Target, the bacterial Fe-S cluster protector protein: MAEVTCARCEKVGPALDHLPMAGARGTLVRSRICVPCWELWVEESKLLINHHGIEVADPQQRKRLYPIMAEFLKLPEL

Starting antibody Fv: VH: EVQLQQSGAELVKPGASVKLSCTASGFTSSYNEFHWVKQRPEQGLEWIGRINLSNRRTKYDPKFQGKATITADTSSNSAYLQLSSLTSEDTAVYYCSRNEGLLYLGYWGQGTLVTVSA VL: DIQMTQSPSSLSASLGGKVTITCKASQDISVSLAWYQHKPGKGPRLLIHYVFFPAPGIPSRFSGSGSGRDYSFSISNLEPEDIATYYCLQSRSLVTFGGGTKLEIK

A model of the two together, with the target as the first chain:
């Protein structure tokens, strides 16, 4: 099982076994983030999206989530 | 229910040290950072530093290097703030705070008053 | 080291009115900005996180906006319980509070 030293929690943990999203952002997440921290982002982003009615199908609204994801996961912005 | 319970008020003499505690309950995440914040009478909030509970790594505002020492006990879900070489400038209310998910410093303790008096 | 300049330091407004508070960062802080309410005898209360988003349980009359280095916070339909001191906070590099804004309602 592949492991990563997670950028968010700073623990060694299981790496994602496939790209969680398309493109360079997905590659960055897979290379830097452990499964538990990625799952936490997925859960927390659902709460944010649902409470504020964010239309994730709209590229402009989805784009607003990327800086928040980067800050939460302690990743550089792309 | 999520709570941060802080230790009681302290009356201490100049030159002494004091250790304050903050205990978390009701949090679901295993990874969290405890933060300490100072407020002098009639002054604003000042960030002191934080500790990562998972690896006990600390970060401090440079202003508090040498004054403050932050530690933690993972088994009791507690963080501690030790203040050394106390002076009247250290008289303040000290708050602990913690993230939960996307809520940056979303939870706060009730504050601990430290009074430094001869 | 990121400095946060919060304005005004105090203000007075009428019930039912609207107030706006600003914070300017010494460098770009992107979305790493939050707003807090602080009342004597209590811990601070998170109002807005990630610039725009009210925390759970916060009324929609509290709002935030901004980007880059310039951020604003507004309270509409002012109520007596809004008497408090308000702080911005940046978390991009260490943590820095703004100097605070003491709100009175007359």
């Amino acid at each position: 099982m592949a492991e990563v030293t997670c950028a968010r929690c700073e623990k060694v943990g299981p790496a994602l076994d496939h790209l969680p999203m398309a493109g360079a952002r997905g590659t960055l997440v897979r290379s830097r983030i452990c499964v538990p921290c990625w799952e936490l982002w997925v859960e927390e982003s659902k709460l944010l999206i649902n409470h504020h009615g964010i239309e994730v199908a709209d590229p402009q609204q989805r784009k607003r989530l990327y800086p928040i994801m980067a800050e939460f996961l302690k990743l550089p912005e792309l | 229910e999520v709570q941060l319970q802080q230790s009681g008020a302290e009356l201490v003499k100049p030159g002494a040290s004091v250790k304050l505690s903050c205990t978390a309950s009701g949090f679901t995440s295993s990874y969290n950072e405890f933060h300490w914040v100072k407020q002098r009478p009639e002054q604003g909030l000042e960030w002191i530093g934080r500790i990562n509970l998972s690896n006990r790594r600390t970060k401090y505002d440079p202003k508090f290097q040498g004054k403050a020492t932050i530690t933690a006990d993972t088994s009791s879900n507690s963080a501690y703030l030790q203040l050394s070489s106390l002076t009247s400038e250290d008289t303040a209310v000290y708050y602990c705070s913690r993230n939960e998910g996307l809520l940056y410093l979303g939870y706060w303790g009730q504050g601990t008053l430290v009074t430094v008096s001869a | 080291d990121i400095q946060m300049t919060q304005s005004p330091s105090s203000l007075s407004a009428s019930l039912g009115g609207k107030v706006t508070i600003t914070c300017k960062a010494s460098q770009d802080i992107s979305v790493s900005l939050a707003w807090y309410q602080h009342k004597p005898g209590k811990g601070p209360r998170l109002l807005i996180h990630y610039v725009f988003f009210p925390a759970p349980g916060i009324p929609s009359r509290f709002s935030g906006s901004g980007s880059g280095r310039d951020y604003s916070f507004s309270i509409s339909n002012l109520e007596p319980e809004d008497i408090a001191t308000y702080y911005c906070l940046q978390s991009r590099s260490l943590v820095t509070f703004g100097g605070g804004t003491k709100l009175e309602i007359k």

The site spans the target's R8 to K11 segment, helical surfaces around E44, L48, I68 and E71, and the loop from K74 to E77. Antibody residues are numbered sequentially within each chain and labelled heavy-chain or light-chain; the residues they contact are the target's. All structures and binding effects here are computed, not observed. Each mutant is compared with the template, the best design so far.

## Mutant 1

Heavy-chain Y31 rests on R8 and C9 and hydrogen-bonds to K74 and the R8 backbone; light-chain Y50 lies against I68 and E71. Do Y31->F and Y50->I make the antibody less sticky in the model?

Result: Yes, far less sticky, with no reliable pose. Losing one tyrosine's hydroxyl or the other's ring may be responsible.

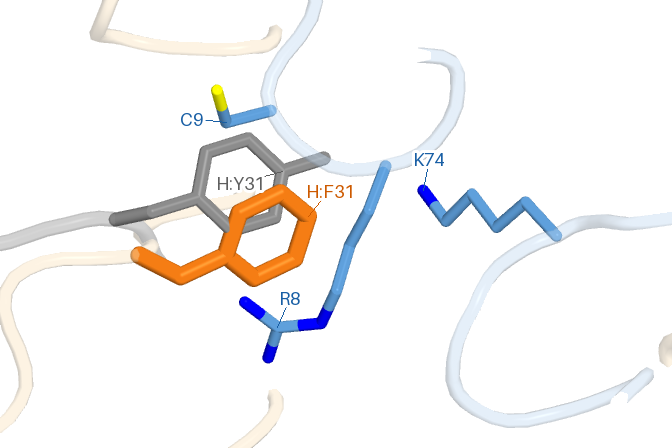
Heavy-chain Y31->F near R8, C9 and K74, with the old side chain gray, the new one orange and target residues blue. Each close-up shows one of several predicted models, with close polar atoms joined by dashes; a bond that most other predictions lack is treated as absent in the text.

## Mutant 2

Heavy-chain L102 nestles among W41, E44, L48 and F72; light-chain S32 hydrogen-bonds to E71. Is L102->H with S32->D a predicted improvement?

Result: No, a large step backward, and the placement is uncertain. Histidine brings polarity to a mostly greasy patch, and aspartate may repel E71.

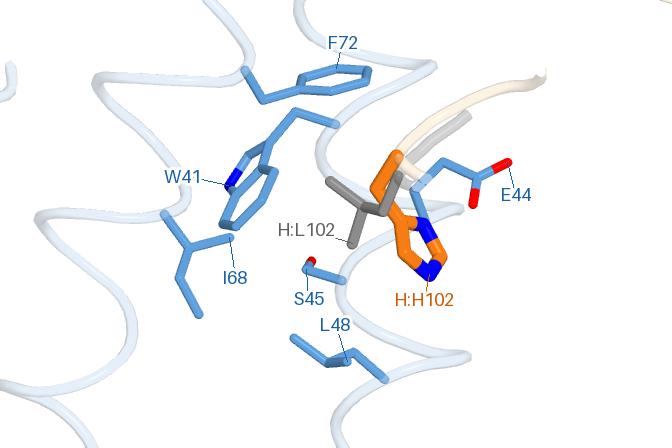
Heavy-chain L102->H, overlaid on the template pose, near W41, E44, L48 and F72.

## Mutant 3

Heavy-chain G101 grazes E44 and F72, and light-chain P54 grazes H52. Are G101->I and P54->A expected to worsen binding?

Result: Yes, greatly. No dependable pose emerges, so contacts cannot explain it. Isoleucine's branching next to the backbone might suit this loop poorly.

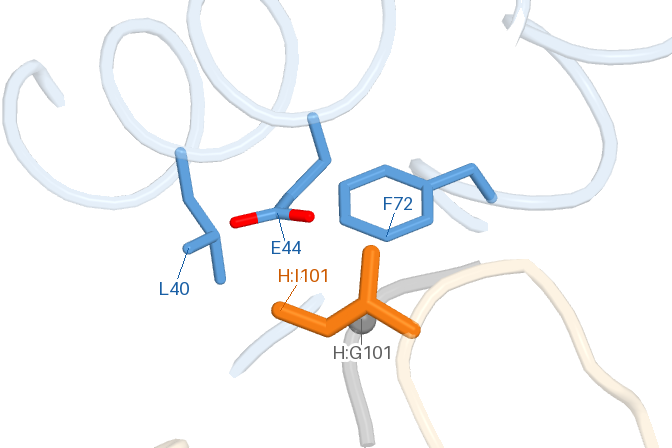
Heavy-chain G101->I near L40, E44 and F72.

## Mutant 4

Heavy-chain G101->P alters that same glycine, while light-chain Y50->G removes the ring covering I68 and E71. Keep, cut or indifferent?

Result: Cut; predicted binding falls steeply, and the pose is unresolved. Proline may constrain the loop, and glycine probably leaves a gap.

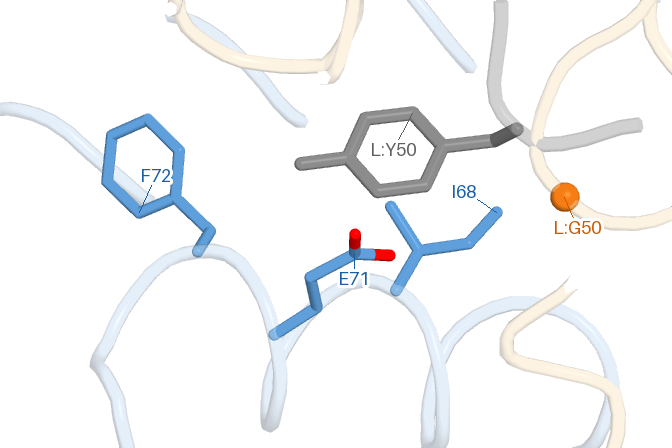
Light-chain Y50->G near I68, E71 and F72.

## Mutant 5

Heavy-chain L102->N replaces the leucine beside L48 and F72, and light-chain V31->A trims a contact with P67 and I68. Does predicted binding weaken or strengthen?

Result: It weakens sharply, with no trustworthy pose. Both substitutions remove nonpolar surface, a plausible cause.

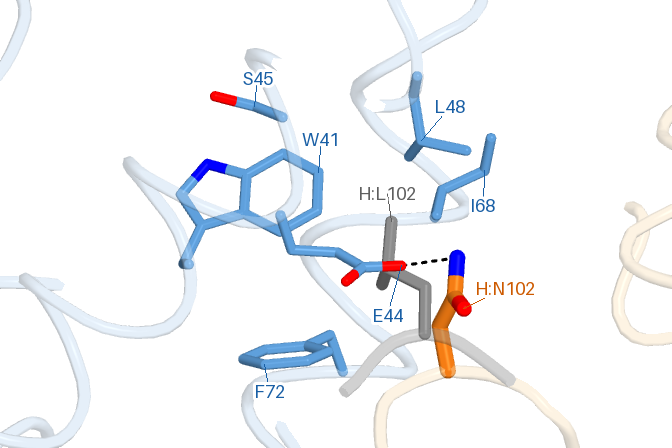
Heavy-chain L102->N near W41, E44, L48 and F72.

## Mutant 6

Light-chain F53 sits against L48, H52, I54 and I68, and light-chain R92 forms a salt bridge with E77. Do F53->S and R92->F lower predicted stickiness?

Result: Yes, by a lot, and the model cannot place the antibody reliably. Giving up both a hydrophobic contact and a charge pair probably costs too much.

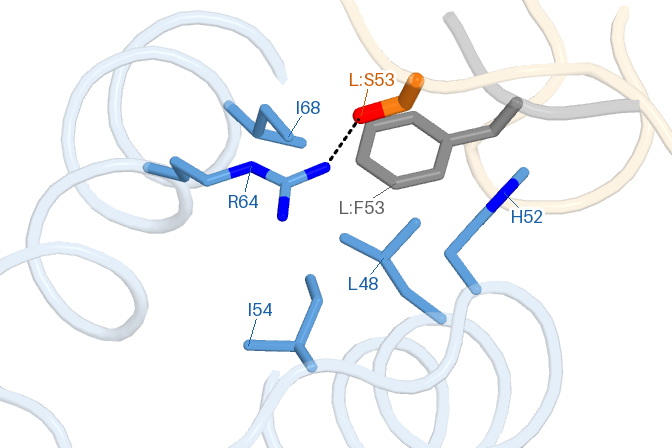
Light-chain F53->S near L48, H52, I54 and I68.

## Mutant 7

Heavy-chain S54 touches K11, light-chain V31 meets P67 and I68, and light-chain S91 brushes E71. Do S54->D, V31->W and S91->K improve on the template?

Result: No, a large predicted setback, without a credible pose. The new charges look complementary to K11 and E71, but tryptophan or lysine may be too big.

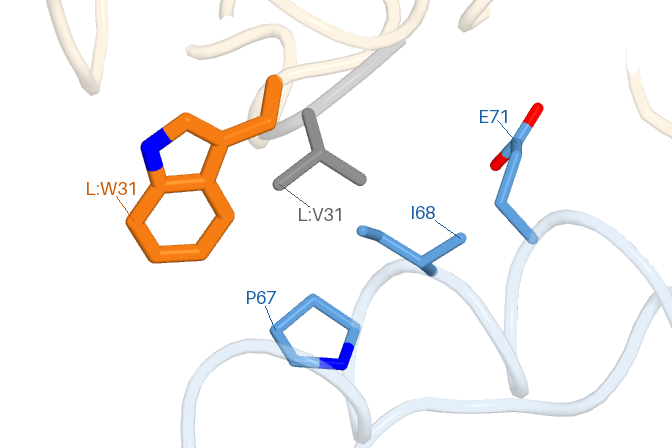
Light-chain V31->W, overlaid on the template pose, near P67, I68 and E71.

## Mutant 8

Heavy-chain L102->F puts a ring in the patch by W41 and F72, alongside light-chain V31->A at P67 and I68. Will the modelled binding be worse?

Result: Yes, much worse, with the pose in doubt. Phenylalanine may fit badly, but V31->A also appears in mutant 5 and could explain both losses.

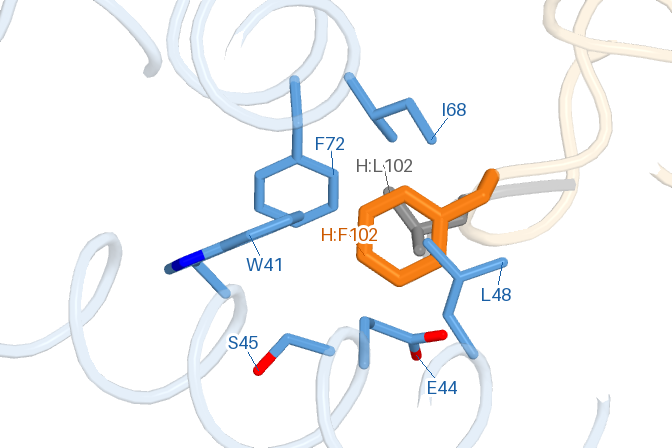
Heavy-chain L102->F near W41, E44, L48 and F72.

## Mutant 9

Light-chain Y50 covers I68 and E71, and light-chain S91 just reaches E71. What is the call on Y50->D with S91->G?

Result: Cut; predicted binding drops heavily, with no settled pose. Aspartate may repel E71, though all three Y50 replacements share the loss of the ring.

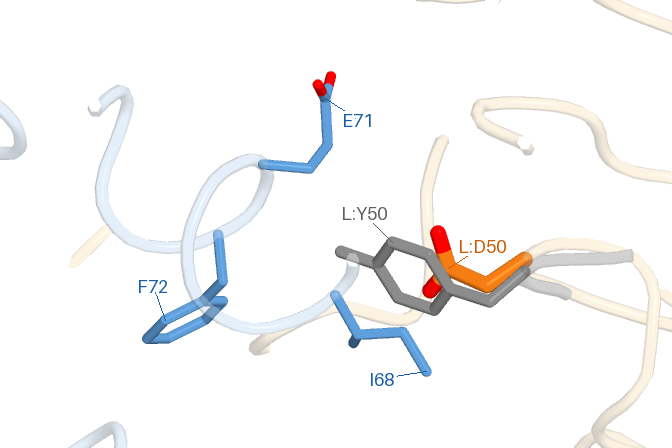
Light-chain Y50->D, overlaid on the template pose, near I68, E71 and F72.

## Mutant 10

Heavy-chain N52 skims C9 and E10; light-chain S32 hydrogen-bonds to E71. Do N52->K and S32->G weaken or strengthen predicted binding?

Result: They strengthen it, and this mutant becomes the template. K52 forms a salt bridge with E10 and a hydrogen bond to the R8 backbone, and the heavy-chain L102 backbone now bonds to E44. These gains apparently outweigh the lost serine bond and a lost salt bridge between heavy-chain E33 and K74.

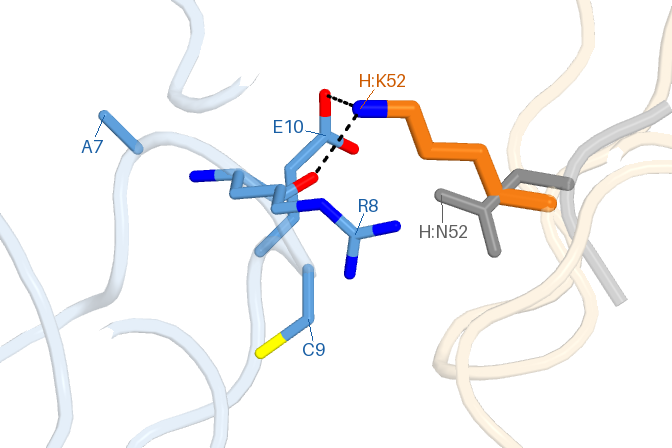
Heavy-chain N52->K near R8, C9 and E10.

## Mutant 11

Light-chain F53 contacts L48, H52, I54 and I68, while light-chain S91 lightly touches E71. With F53->N and S91->N, is the modelled antibody less sticky?

Result: Yes, less sticky. N53 hydrogen-bonds to H52 and retains L48 but loses I54 and I68, and N91 adds little. The polar bond seems a poor trade for nonpolar coverage.

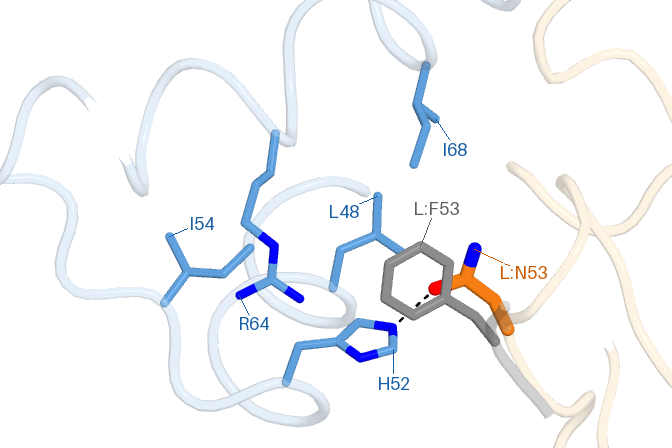
Light-chain F53->N near L48, H52, I54 and I68.

## Mutant 12

Heavy-chain F34 has no lasting target contact, and heavy-chain N55 hydrogen-bonds to E10. Is F34->E with N55->S predicted to be an improvement?

Result: Yes, and both pass into the template. S55 bonds to the C9 backbone, as heavy-chain S54 stops doing so, and rests on E10 and K11. Heavy-chain R50 gains a salt bridge with E10. The smaller residue may let the loop settle closer; E34 stays off the target, so its share is unclear.

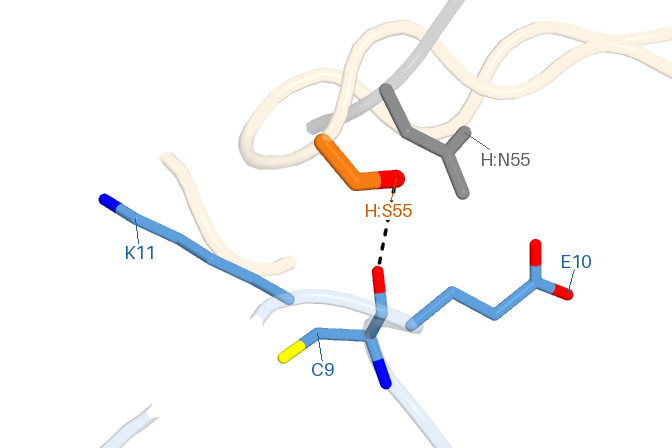
Heavy-chain N55->S near C9, E10 and K11.

## Mutant 13

Heavy-chain S55 holds C9, E10 and K11, and light-chain R92 now pairs with both E71 and E77. Are S55->G and R92->I expected to bind worse?

Result: Yes, far worse. G55 makes no stable contact and I92 only grazes E71. The likely cost is polar anchoring at both ends of the site.

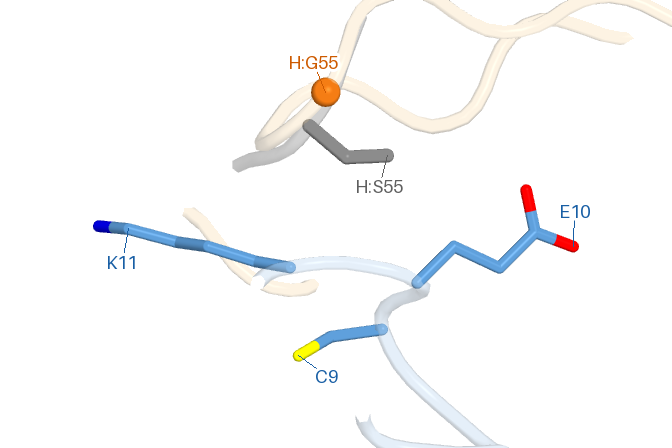
Heavy-chain S55->G near C9, E10 and K11.

## Mutant 14

Heavy-chain L102 meets W41, E44, L48 and F72; light-chain S91 now hydrogen-bonds to E71. Keep or cut L102->D with S91->T?

Result: Cut; predicted binding worsens greatly. T91 preserves its bond, but D102 loses W41 and L48 and puts a negative charge beside E44, making it the likelier culprit. The salt bridge from heavy-chain K52 to E10 also disappears.

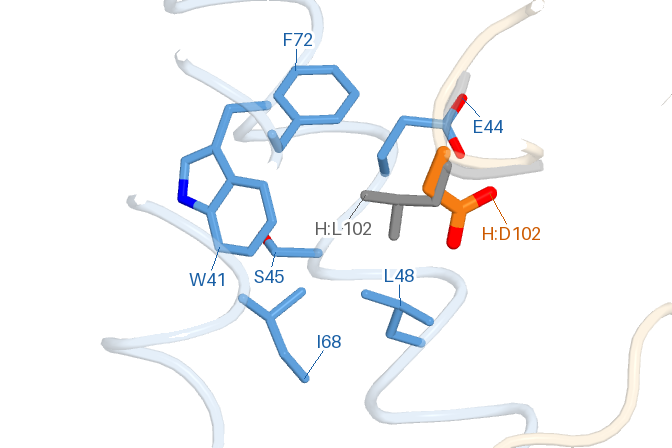
Heavy-chain L102->D near W41, E44, L48 and F72.

## Mutant 15

Heavy-chain S54 brushes C9 and K11, heavy-chain G101 brushes E44 and F72, and light-chain P54 brushes H52. Which way do heavy-chain S54->A and G101->L, with light-chain P54->G, move predicted binding?

Result: It strengthens, and all three join the template. L101 lies against E43, E44, L47 and F72, A54 meets K11, and G54 remains peripheral. Light-chain Y50 gains L48 and a bond to E44, while heavy-chain L102 shifts toward L47 and heavy-chain K52 loses its salt bridge. Leucine plausibly fills space that isoleucine and proline suit less well, though no mutant isolates it.

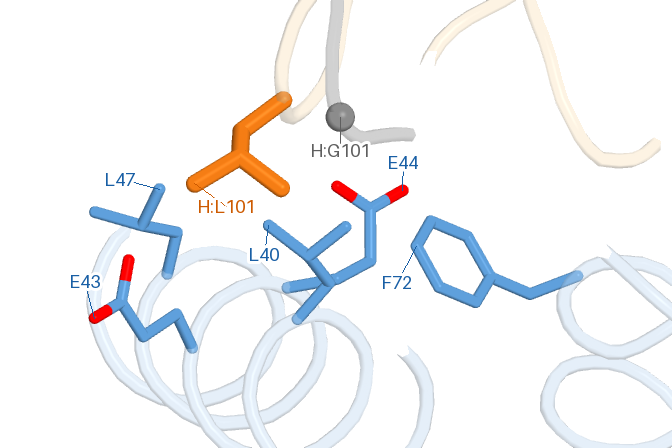
Heavy-chain G101->L near E43, E44, L47 and F72.

## Mutant 16

Heavy-chain S55 holds C9 to K11, heavy-chain L101 covers E43, E44, L47 and F72, and light-chain S91 bonds to E71 and K74. Do S55->N, L101->G and S91->F reduce predicted stickiness?

Result: Yes, they do. N55 bonds only to E10, G101 scarcely reaches the target, and F91 touches E71 without either hydrogen bond. E10 exchanges one salt bridge for two, which apparently cannot offset these losses.

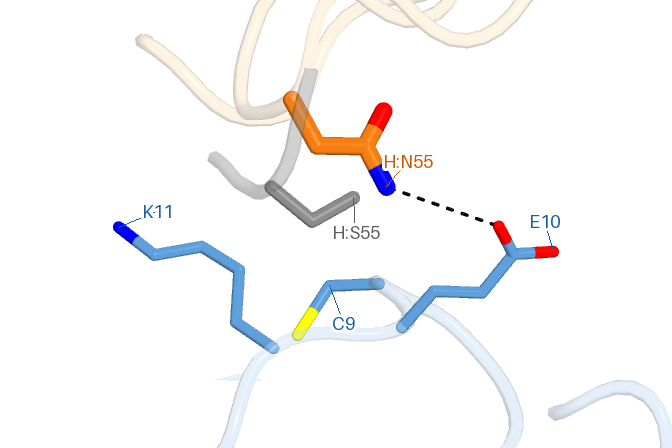
Heavy-chain S55->N near C9, E10 and K11.

## Mutant 17

Heavy-chain S29 grazes L40, heavy-chain L102 rests on L47 and L48, and light-chain S91 bonds to E71 and K74. Are S29->R, L102->N and S91->E a predicted advance?

Result: No, a large step backward. R29 reaches L40 and E91 pairs with K74, but E91 also sits near the like-charged E71, and N102 loses L48. Repulsion and thinner packing probably dominate.

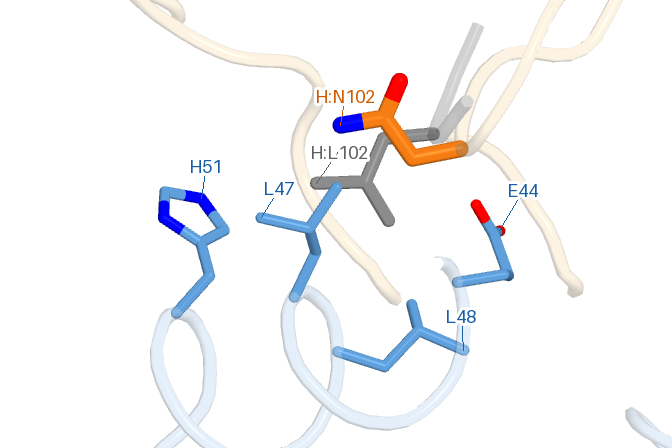
Heavy-chain L102->N near E44, L47, L48 and H51.

## Mutant 18

Heavy-chain S29 skims L40, and light-chain F53 spans L48, H52, I54 and I68. Will S29->L with F53->M bind worse in the model?

Result: Yes, far worse. L29 finds no steady partner, M53 loses I54, and light-chain R92 releases E71 and the L75 backbone. The ring's shape may matter, but these changes only partly explain so large a drop.

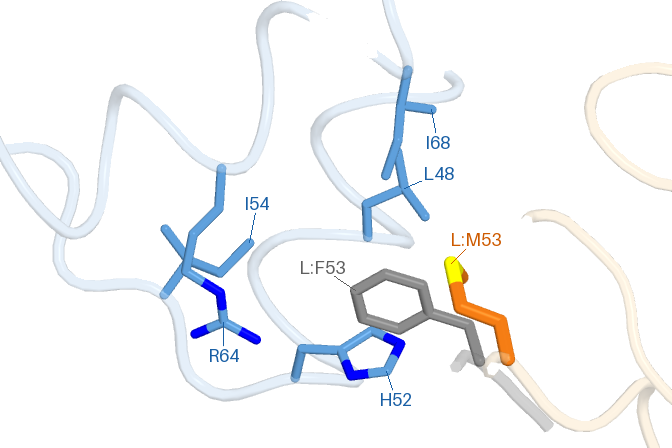
Light-chain F53->M near L48, H52, I54 and I68.

## What the predictions favor

The best design is mutant 15: VH: EVQLQQSGAELVKPGASVKLSCTASGFTSSYNEEHWVKQRPEQGLEWIGRIKLASRRTKYDPKFQGKATITADTSSNSAYLQLSSLTSEDTAVYYCSRNELLLYLGYWGQGTLVTVSA VL: DIQMTQSPSSLSASLGGKVTITCKASQDISVGLAWYQHKPGKGPRLLIHYVFFGAPGIPSRFSGSGSGRDYSFSISNLEPEDIATYYCLQSRSLVTFGGGTKLEIK

It carries heavy-chain F34->E, N52->K, S54->A, N55->S and G101->L, plus light-chain S32->G and P54->G. Its interface is modelled confidently, and it is predicted to bind far better than the starting antibody.

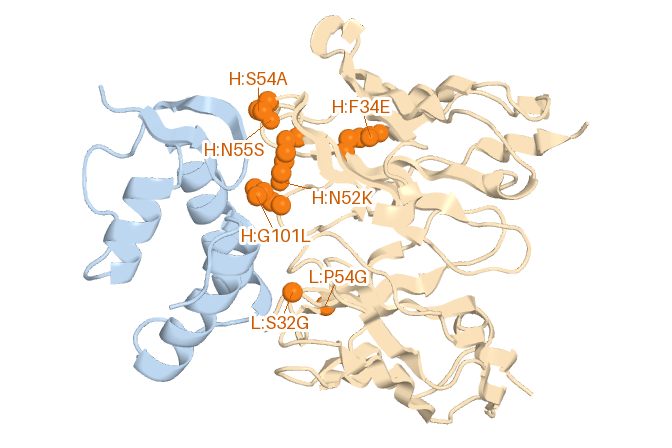
The final complex, with the target pale blue, the antibody pale orange and the side chains that differ from the start as orange spheres.

Because substitutions always come in groups, preferences at single positions are inferences. On the central helices, the predictions favor leucines at heavy-chain 101 and 102, aromatic rings at light-chain 50 and 53, and valine at light-chain 31, together covering L47, L48, I54, P67, I68 and F72.

At the edges they favor polar anchors. Heavy-chain Y31, K52 and S55 hydrogen-bond to R8 and C9, heavy-chain R50 pairs with E10, and light-chain S91 and R92 hold E71 and the K74 to L75 backbone. Small residues appear to suit heavy-chain 54 and light-chain 32.

The predictions argue against acidic side chains near E44 or E71, polar replacements in the hydrophobic center, and removing the light-chain rings or R92. Even nonpolar swaps of the central residues accompany losses, so shape seems to count as well as greasiness.